The starting design is a nanobody that lays its CDR3 loop and part of its framework across a helical face and the neighbouring strands of an EthD domain-containing protein from Hyphomicrobiales. Every structure and outcome here is predicted, and none rests on a binding measurement.

Target sequence: MKAQYAKRIGFLTKREDMTKEHFVQHWRTVHAQLCKKIPGLKRYAINFIDRDVYPNAGYDGFSELWFESKEAHDASFSSPEGKTLLADLPNFTSTICGVIAYEERFIWPADDGLGSEARLDTGH

Starting nanobody: QLQLVESGGGLVQAGGSMRLSCAASGTIIQYTPGWHRQAPGKQRELVAKIYGEETHYDDSVKGRFTISRDNTKNTVYLQMNSLKVEDTAVYYCAAVALGENVSLYWGQGTQVTVSS

Predicted starting complex, target first:
């Protein structure tokens, strides 16, 4: 039976005293690098929302973190690396809203590790 | 939920001392506290934080400021010694709580004014 991944989505708003450029730079170069170190993280992406284009979006971006389970997520955020990551949030965010979601995939890119071999033998 | 209330700010002469308090109330018992400050016309900057059993201080306050917490009172302190005019700012308590969801809370801020 396959493990069901747990996906954390963290919605962030930038601080009012900070430019969009500074928010993006801090997240990309500081916060994301801390995030890459937390244990059990399987996939990780960050998403920037241009609120000049989408003024009613309510957030300036969101992160996507994949774990094997909710238990793996909880252990990761309780680790020393997780605590370091969380302690960085006030340096560039005003508010956060985090959720655990269980995604359903309908159209998904070919797996990075299986794509070349599968191209020749797919259909099986 | 978590509510944060700062107290202890006010007017102080350069060279003096002041202690800020941040009382936390609510049902959340584990959080990562910190103090930030914002001087007029400047970005809010980190002053000090506690994470795990470690502390971190901005270079501009090392040796002069001490962050501490009393878990029995759910209160975090910032002891500020050898105050300088440059320390004048609104001081904000921040907390990152790990519960069902990660949450970030800010206090309303307390003014610290250091006169020469």
């Amino acid at each position: 039976m396959k493990a069901q991944y747990a996906k954390r989505i963290g919605f962030l708003t930038k601080r009012e005293d900070m430019t969009k450029e500074h928010f993006v730079q801090h997240w990309r170069t500081v916060h994301a690098q801390l995030c890459k170190k937390i244990p059990g993280l399987k996939r990780y992406a960050i998403n920037f929302i241009d609120r000049d284009v989408y003024p009613n979006a309510g957030y300036d971006g969101f992160s996507e973190l994949w774990f094997e389970s909710k238990e793996a997520h909880d252990a990761s955020f309780s680790s020393p690396e997780g605590k370091t990551l969380l302690a960085d949030l006030p340096n560039f965010t005003s508010t956060i809203c985090g959720v655990i979601a269980y995604e359903e995939r309908f159209i998904w890119p070919a797996d990075d590790g299986l794509g070349s071999e599968a191209r020749l033998d797919t259909g099986h | 939920q978590l509510q944060l209330v700062e107290s202890g700010g006010g007017l102080v002469q350069a060279g003096g001392s002041m202690r800020l308090s941040c009382a936390a109330s609510g049902t959340i018992i584990q959080y990562t506290p910190g103090w930030h400050r914002q001087a007029p016309g400047k970005q809010r900057e980190l002053v000090a934080k506690i994470y795990g059993e470690e502390t971190h201080y901005d270079d501009s306050v090392k040796g002069r400021f001490t962050i501490s917490r009393d878990n029995t009172k759910n209160t975090v302190y910032l002891q500020m010694n050898s105050l300088k005019v440059e320390d004048t700012a609104v001081y904000y308590c921040a907390a990152v709580a790990l519960g069902e969801n990660v949450s970030l809370y800010w206090g309303q801020g307390t003014q610290v004014t250091v006169s020469s």

Residues are numbered sequentially along each chain, without an antibody scheme. The binder's V96, L98, V102 and L104, all in CDR3, cover a largely nonpolar patch that includes the target's F77, L86, L89, P90 and I96. Framework residues H36 and W106 also meet target P90, while binder Q43 and R44 form hydrogen bonds with the target loop carrying R15 and D17.

The first candidate, V96L+L98G, alters two CDR3 residues: V96 rests against target L86, L89 and P90, and L98 against target L86. It ranks worse than the start, and no reliable bound arrangement emerges. Leucine may fit poorly in the valine's space, or glycine may give up useful nonpolar surface.

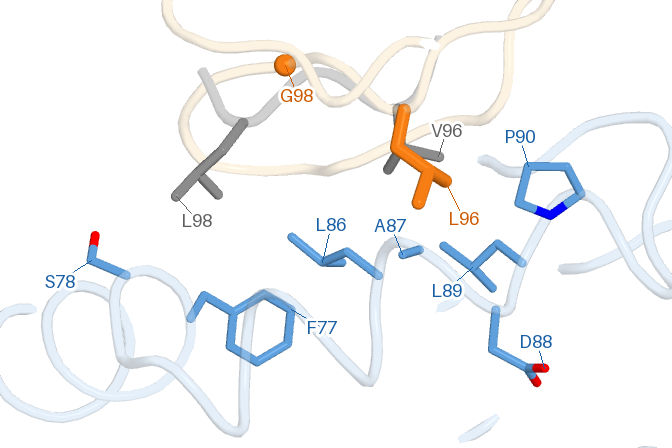
V96L+L98G is laid onto the earlier pose near target L86, L89 and P90, with old side chains gray, new ones orange and target residues blue. Each close-up shows one of several predicted models, with close polar atoms joined by dashes; the text follows the consensus of the predictions, so the two can differ.

A97R replaces a CDR3 alanine that has no consistent contact with the target. Predicted binding is far stronger, and this becomes the best design so far. The arginine finds no lasting partner either, but other contacts shift. Binder L98 reaches target K83, binder E100 gains a backbone hydrogen bond to target R8, and binder Q43 moves from target D17 to H22, while binder V96 loses target L89. The benefit is probably indirect, perhaps through the shape of the loop.

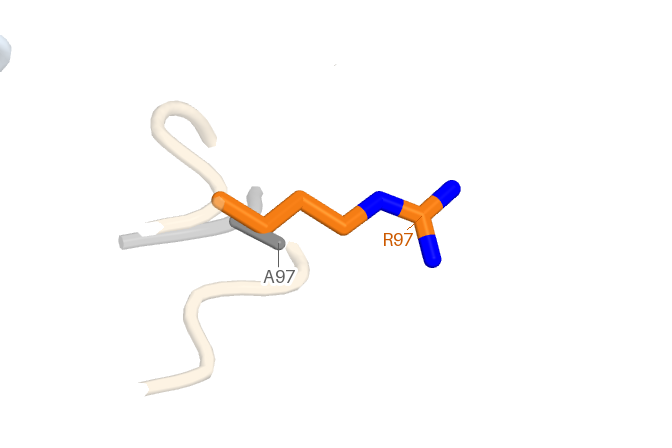
A97R is shown with no target residue near enough to draw.

With R97 carried forward, S103V changes a CDR3 serine that only grazes target I96. The candidate ranks far worse and cannot be placed on the target with confidence. Valine branches close to the backbone, so it may crowd its neighbours or distort the loop. Even a residue with little contact can be tightly constrained.

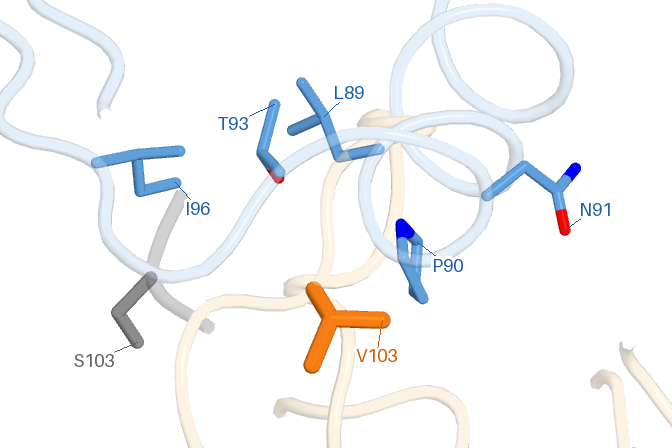
S103V is overlaid on the earlier pose near target P90, T93 and I96.

In L98Q+L104I, the first CDR3 leucine lies against target K83 and L86, and the second against target L89, P90, T93 and I96. The pair is expected to reduce affinity greatly. Binder Q98 keeps the same partners, but I104 trades target P90 for T95. Binder W106 loses its hydrogen bond to the target's T93 backbone and its contact with S94, although binder E100 gains target I100. Isoleucine's different branching may unsettle this area, but the glutamine could share the blame.

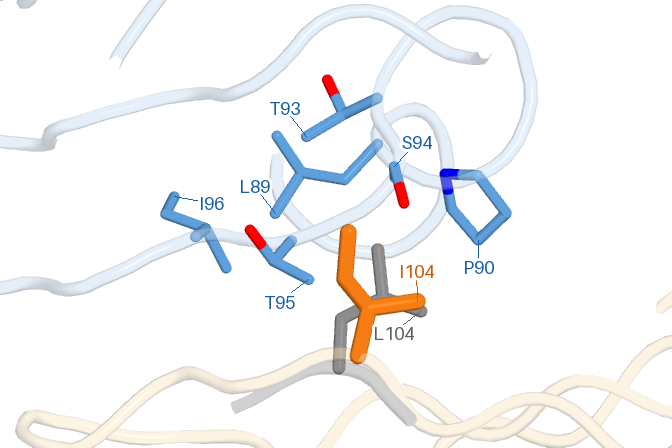
L104I is shown among target L89, P90, T93, T95 and I96.

E100P+V102P puts two prolines into CDR3. E100 touches target D74 and forms a backbone hydrogen bond with target R8, while V102 sits against target L86 and I96. This candidate ranks better, and both swaps are kept. P100 preserves the glutamate's contacts, and P102 meets target R8, F77 and L86. Binder W106 gains target R15, while binder L98 loses target L86. Proline restricts the backbone, so the pair may hold the loop in a shape that suits this surface.

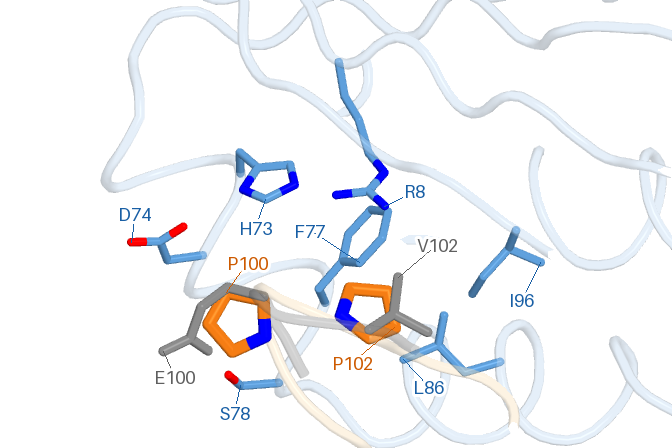
E100P+V102P is shown with target R8, D74, F77, L86 and I96.

K49S+V96K combines a swap in CDR2, where K49 brushes target A87, with one at V96, which contacts target L86 and P90. Predicted binding is far weaker, and the binder's placement becomes uncertain. A likely cause is the cost of stripping water from a charged lysine to set it against nonpolar residues, though K49S is not tested alone.

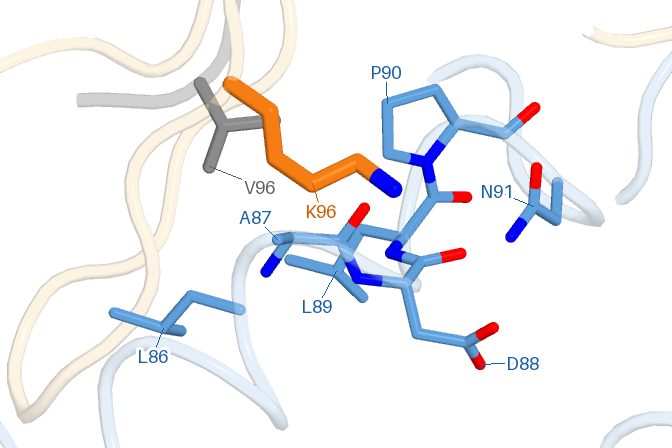
V96K is superimposed on the earlier pose beside target L86, L89 and P90.

L104F exchanges the leucine lying against target P90, T93 and I96 for an aromatic residue. This single swap ranks far worse, leaving no dependable model of the complex. Both side chains are hydrophobic, so the site appears to select for size and shape, in keeping with the earlier isoleucine candidate.

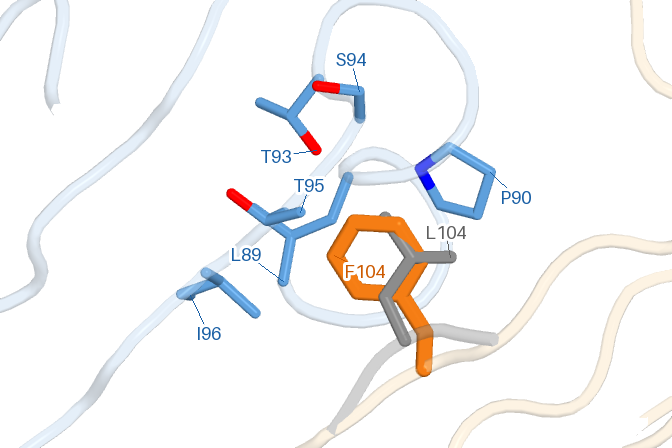
L104F is shown with target L89, P90, T93 and I96.

V96I+L104K alters the binder valine beside target L86 and P90 and the leucine beside target P90, T93 and I96. A large reduction in affinity is expected, and the new contacts cannot be assigned reliably. Lysine probably brings charge into a place suited to leucine, and the extra carbon of isoleucine may add crowding.

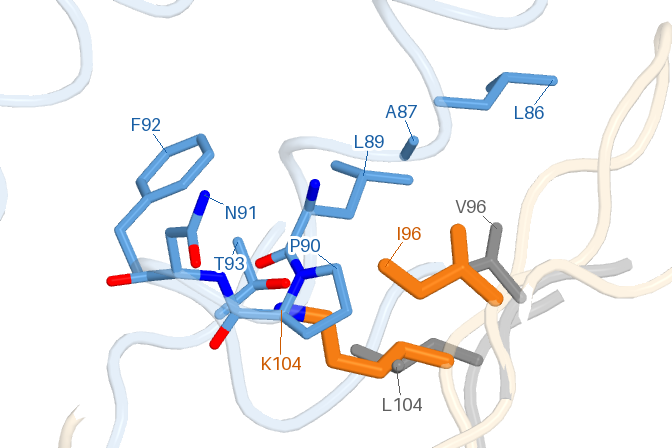
V96I+L104K is laid onto the earlier pose near target L86, P90 and T93.

V96Y+L98Y introduces tyrosines where V96 meets target L86 and P90 and L98 meets target K83. It ranks far worse than the best design so far, with no clear docking position. The rings may be too bulky. Each larger residue tried at binder position 96 has appeared in a losing candidate, which suggests limited room, although each came with a second swap.

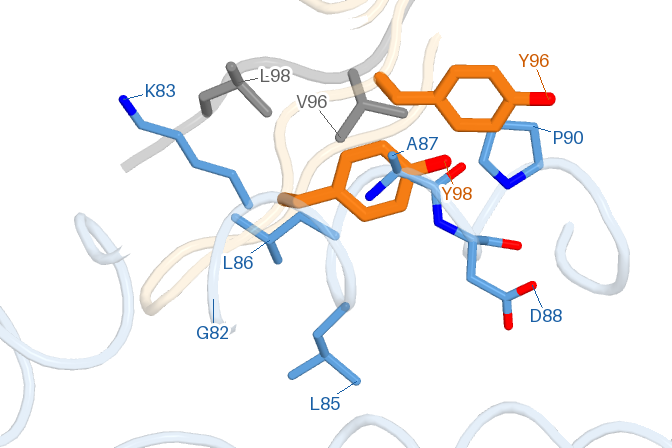
V96Y+L98Y is overlaid on the earlier pose near target K83, L86 and P90.

Q30D+H56D places aspartates in CDR1 and CDR2, at positions with no regular target partner. The pair is expected to enhance affinity and is carried forward. Neither aspartate engages the target. Binder L98 regains target L86, while binder Y51 and A94 lose packing against target T84 and P90, respectively. These shifts do not clearly explain the gain, which might reflect overall charge or loop conformation.

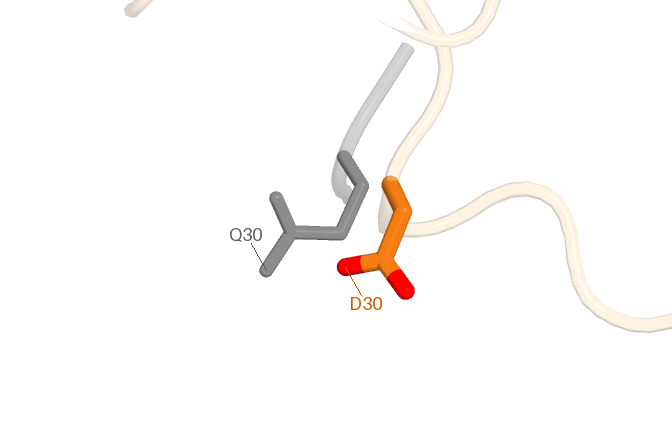
Q30D is shown with no target residue within drawing range.

G99L+S103R enlarges two small CDR3 residues. G99 lightly contacts target F77, S78 and L86, and S103 skims target I96. Predicted binding is far weaker. L99 settles against target F77, but R103 makes only glancing contact with target I96, C97 and G98. Binder Y51 loses target A87, binder P100 loses target D74, and binder W106 loses its hydrogen bond to the target's T93 backbone. The added bulk plausibly displaces the binder enough to cost more than it contributes.

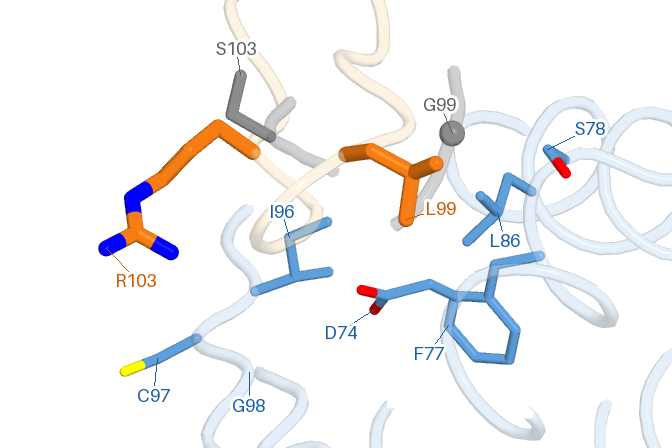
G99L+S103R is shown with target F77, S78, I96, C97 and G98.

N101D+P102A changes N101, which has no persistent target contact, and its CDR3 neighbour P102, which touches target R8, F77 and L86. The ranking is about the same, so the best design so far stands. D101 also lacks a partner, and A102 retains only target L86, but binder P100 now reaches target F77. That contact may make up for the smaller side chain.

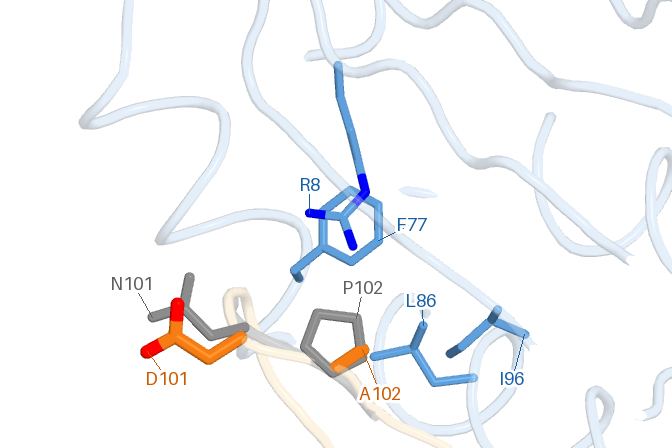
N101D+P102A is shown beside target R8, F77, L86 and I96.

K49I+A94M replaces two binder residues at the margin of contact, K49 near target A87 and A94 near target P90. This candidate ranks worse. I49 remains marginal, while M94 makes fuller contact with target P90. The contacts do not account for the decline, but they show that touching more of the target need not improve a design.

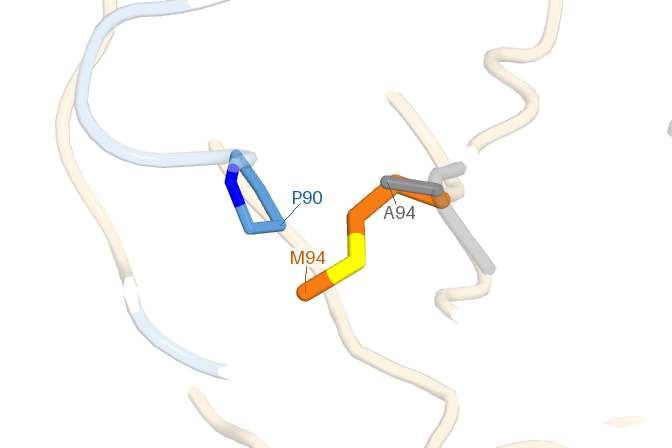
A94M is shown next to target P90.

In E53D+N101G, neither the CDR2 glutamate nor the CDR3 asparagine has a stable target partner. The swaps are expected to reduce affinity. Their replacements have none either, and binder P102 loses target F77. Glycine may loosen the loop beside that proline, though an effect of E53D cannot be excluded.

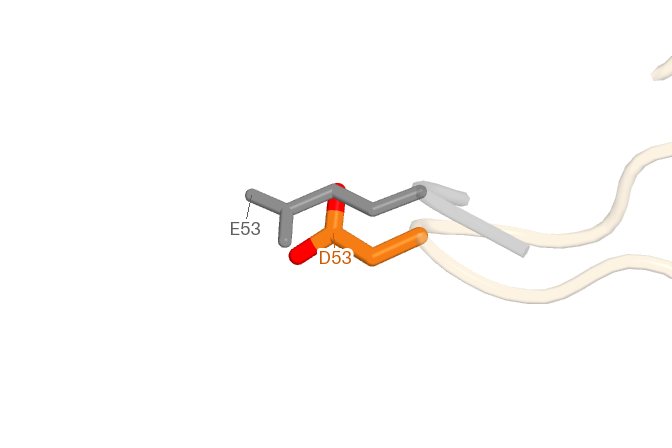
E53D is shown with no target residue close enough to include.

P33V+S103A pairs a swap at a CDR1 proline lacking sustained target contact with one at the serine that grazes target I96. Predicted binding is stronger, making this the best design so far. V33 gains no partner, and A103 still only brushes target I96. Binder A94 recovers target P90, while binder Y51 loses contact with target K83 and hydrogen bonds to target T84. A subtle repositioning of the loops may be responsible, and neither swap can take sole credit.

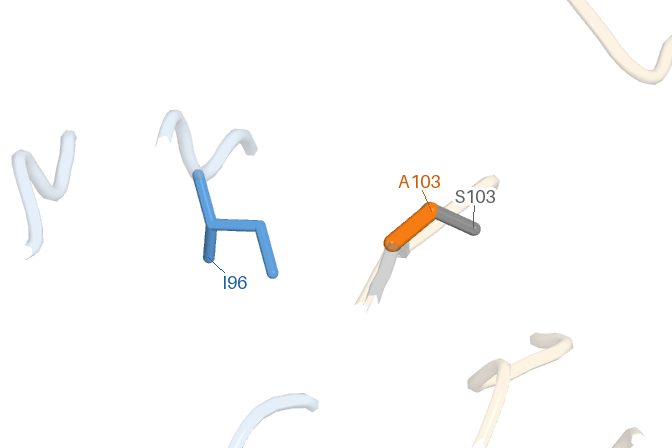
S103A is shown beside target I96.

P102A+A103S removes the proline lying against target R8, F77 and L86 and restores serine where alanine lightly touches target I96. Predicted binding is essentially unchanged, and the swaps are not kept. Once again A102 holds only target L86 while binder P100 picks up target F77. The repeated pattern suggests that the loop can compensate for alanine at 102, and that either small residue is tolerated at 103.

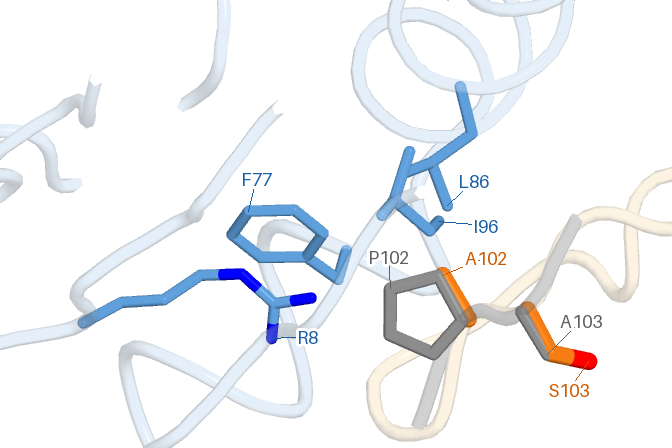
P102A+A103S is shown with target R8, F77, L86 and I96.

The best design overall carries Q30D+P33V+H56D+A97R+E100P+V102P+S103A. It ranks far better than the start, and its interface is predicted with confidence.

Final nanobody: QLQLVESGGGLVQAGGSMRLSCAASGTIIDYTVGWHRQAPGKQRELVAKIYGEETDYDDSVKGRFTISRDNTKNTVYLQMNSLKVEDTAVYYCAAVRLGPNPALYWGQGTQVTVSS

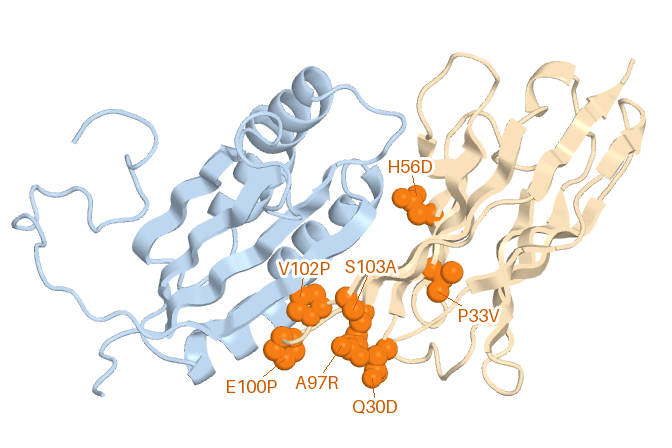
The final complex is shown with the target pale blue, the binder pale orange and the side chains that differ from the start as orange spheres.

Against this target, the predictions favor closely fitted nonpolar side chains over the target's F77, L86, P90 and I96. On the binder, the clearest preference is for leucine at 104. Valine at 96 and leucine at 98 are also favored, although that evidence comes from paired swaps. Prolines at 100 and 102 suit the surface around target R8, D74 and F77, with alanine tolerated at 102.

Around this core, binder H36, A94 and W106 meet target P90, W106 forms a hydrogen bond with the target's T93 backbone, and binder T32 touches target A87. Binder Q43 and R44 add hydrogen bonds to target H22, R15 and D17. Away from direct contact, the predictions favor arginine at binder position 97, the aspartate pair at 30 and 56, and valine at 33 together with alanine at 103.

They favor keeping binder position 103 as small as alanine or serine, and probably keeping 94 and 99 small too. The changes to avoid are charge, extra bulk or altered branching at 96 and 104, and, more tentatively, glycine at 98 or 101.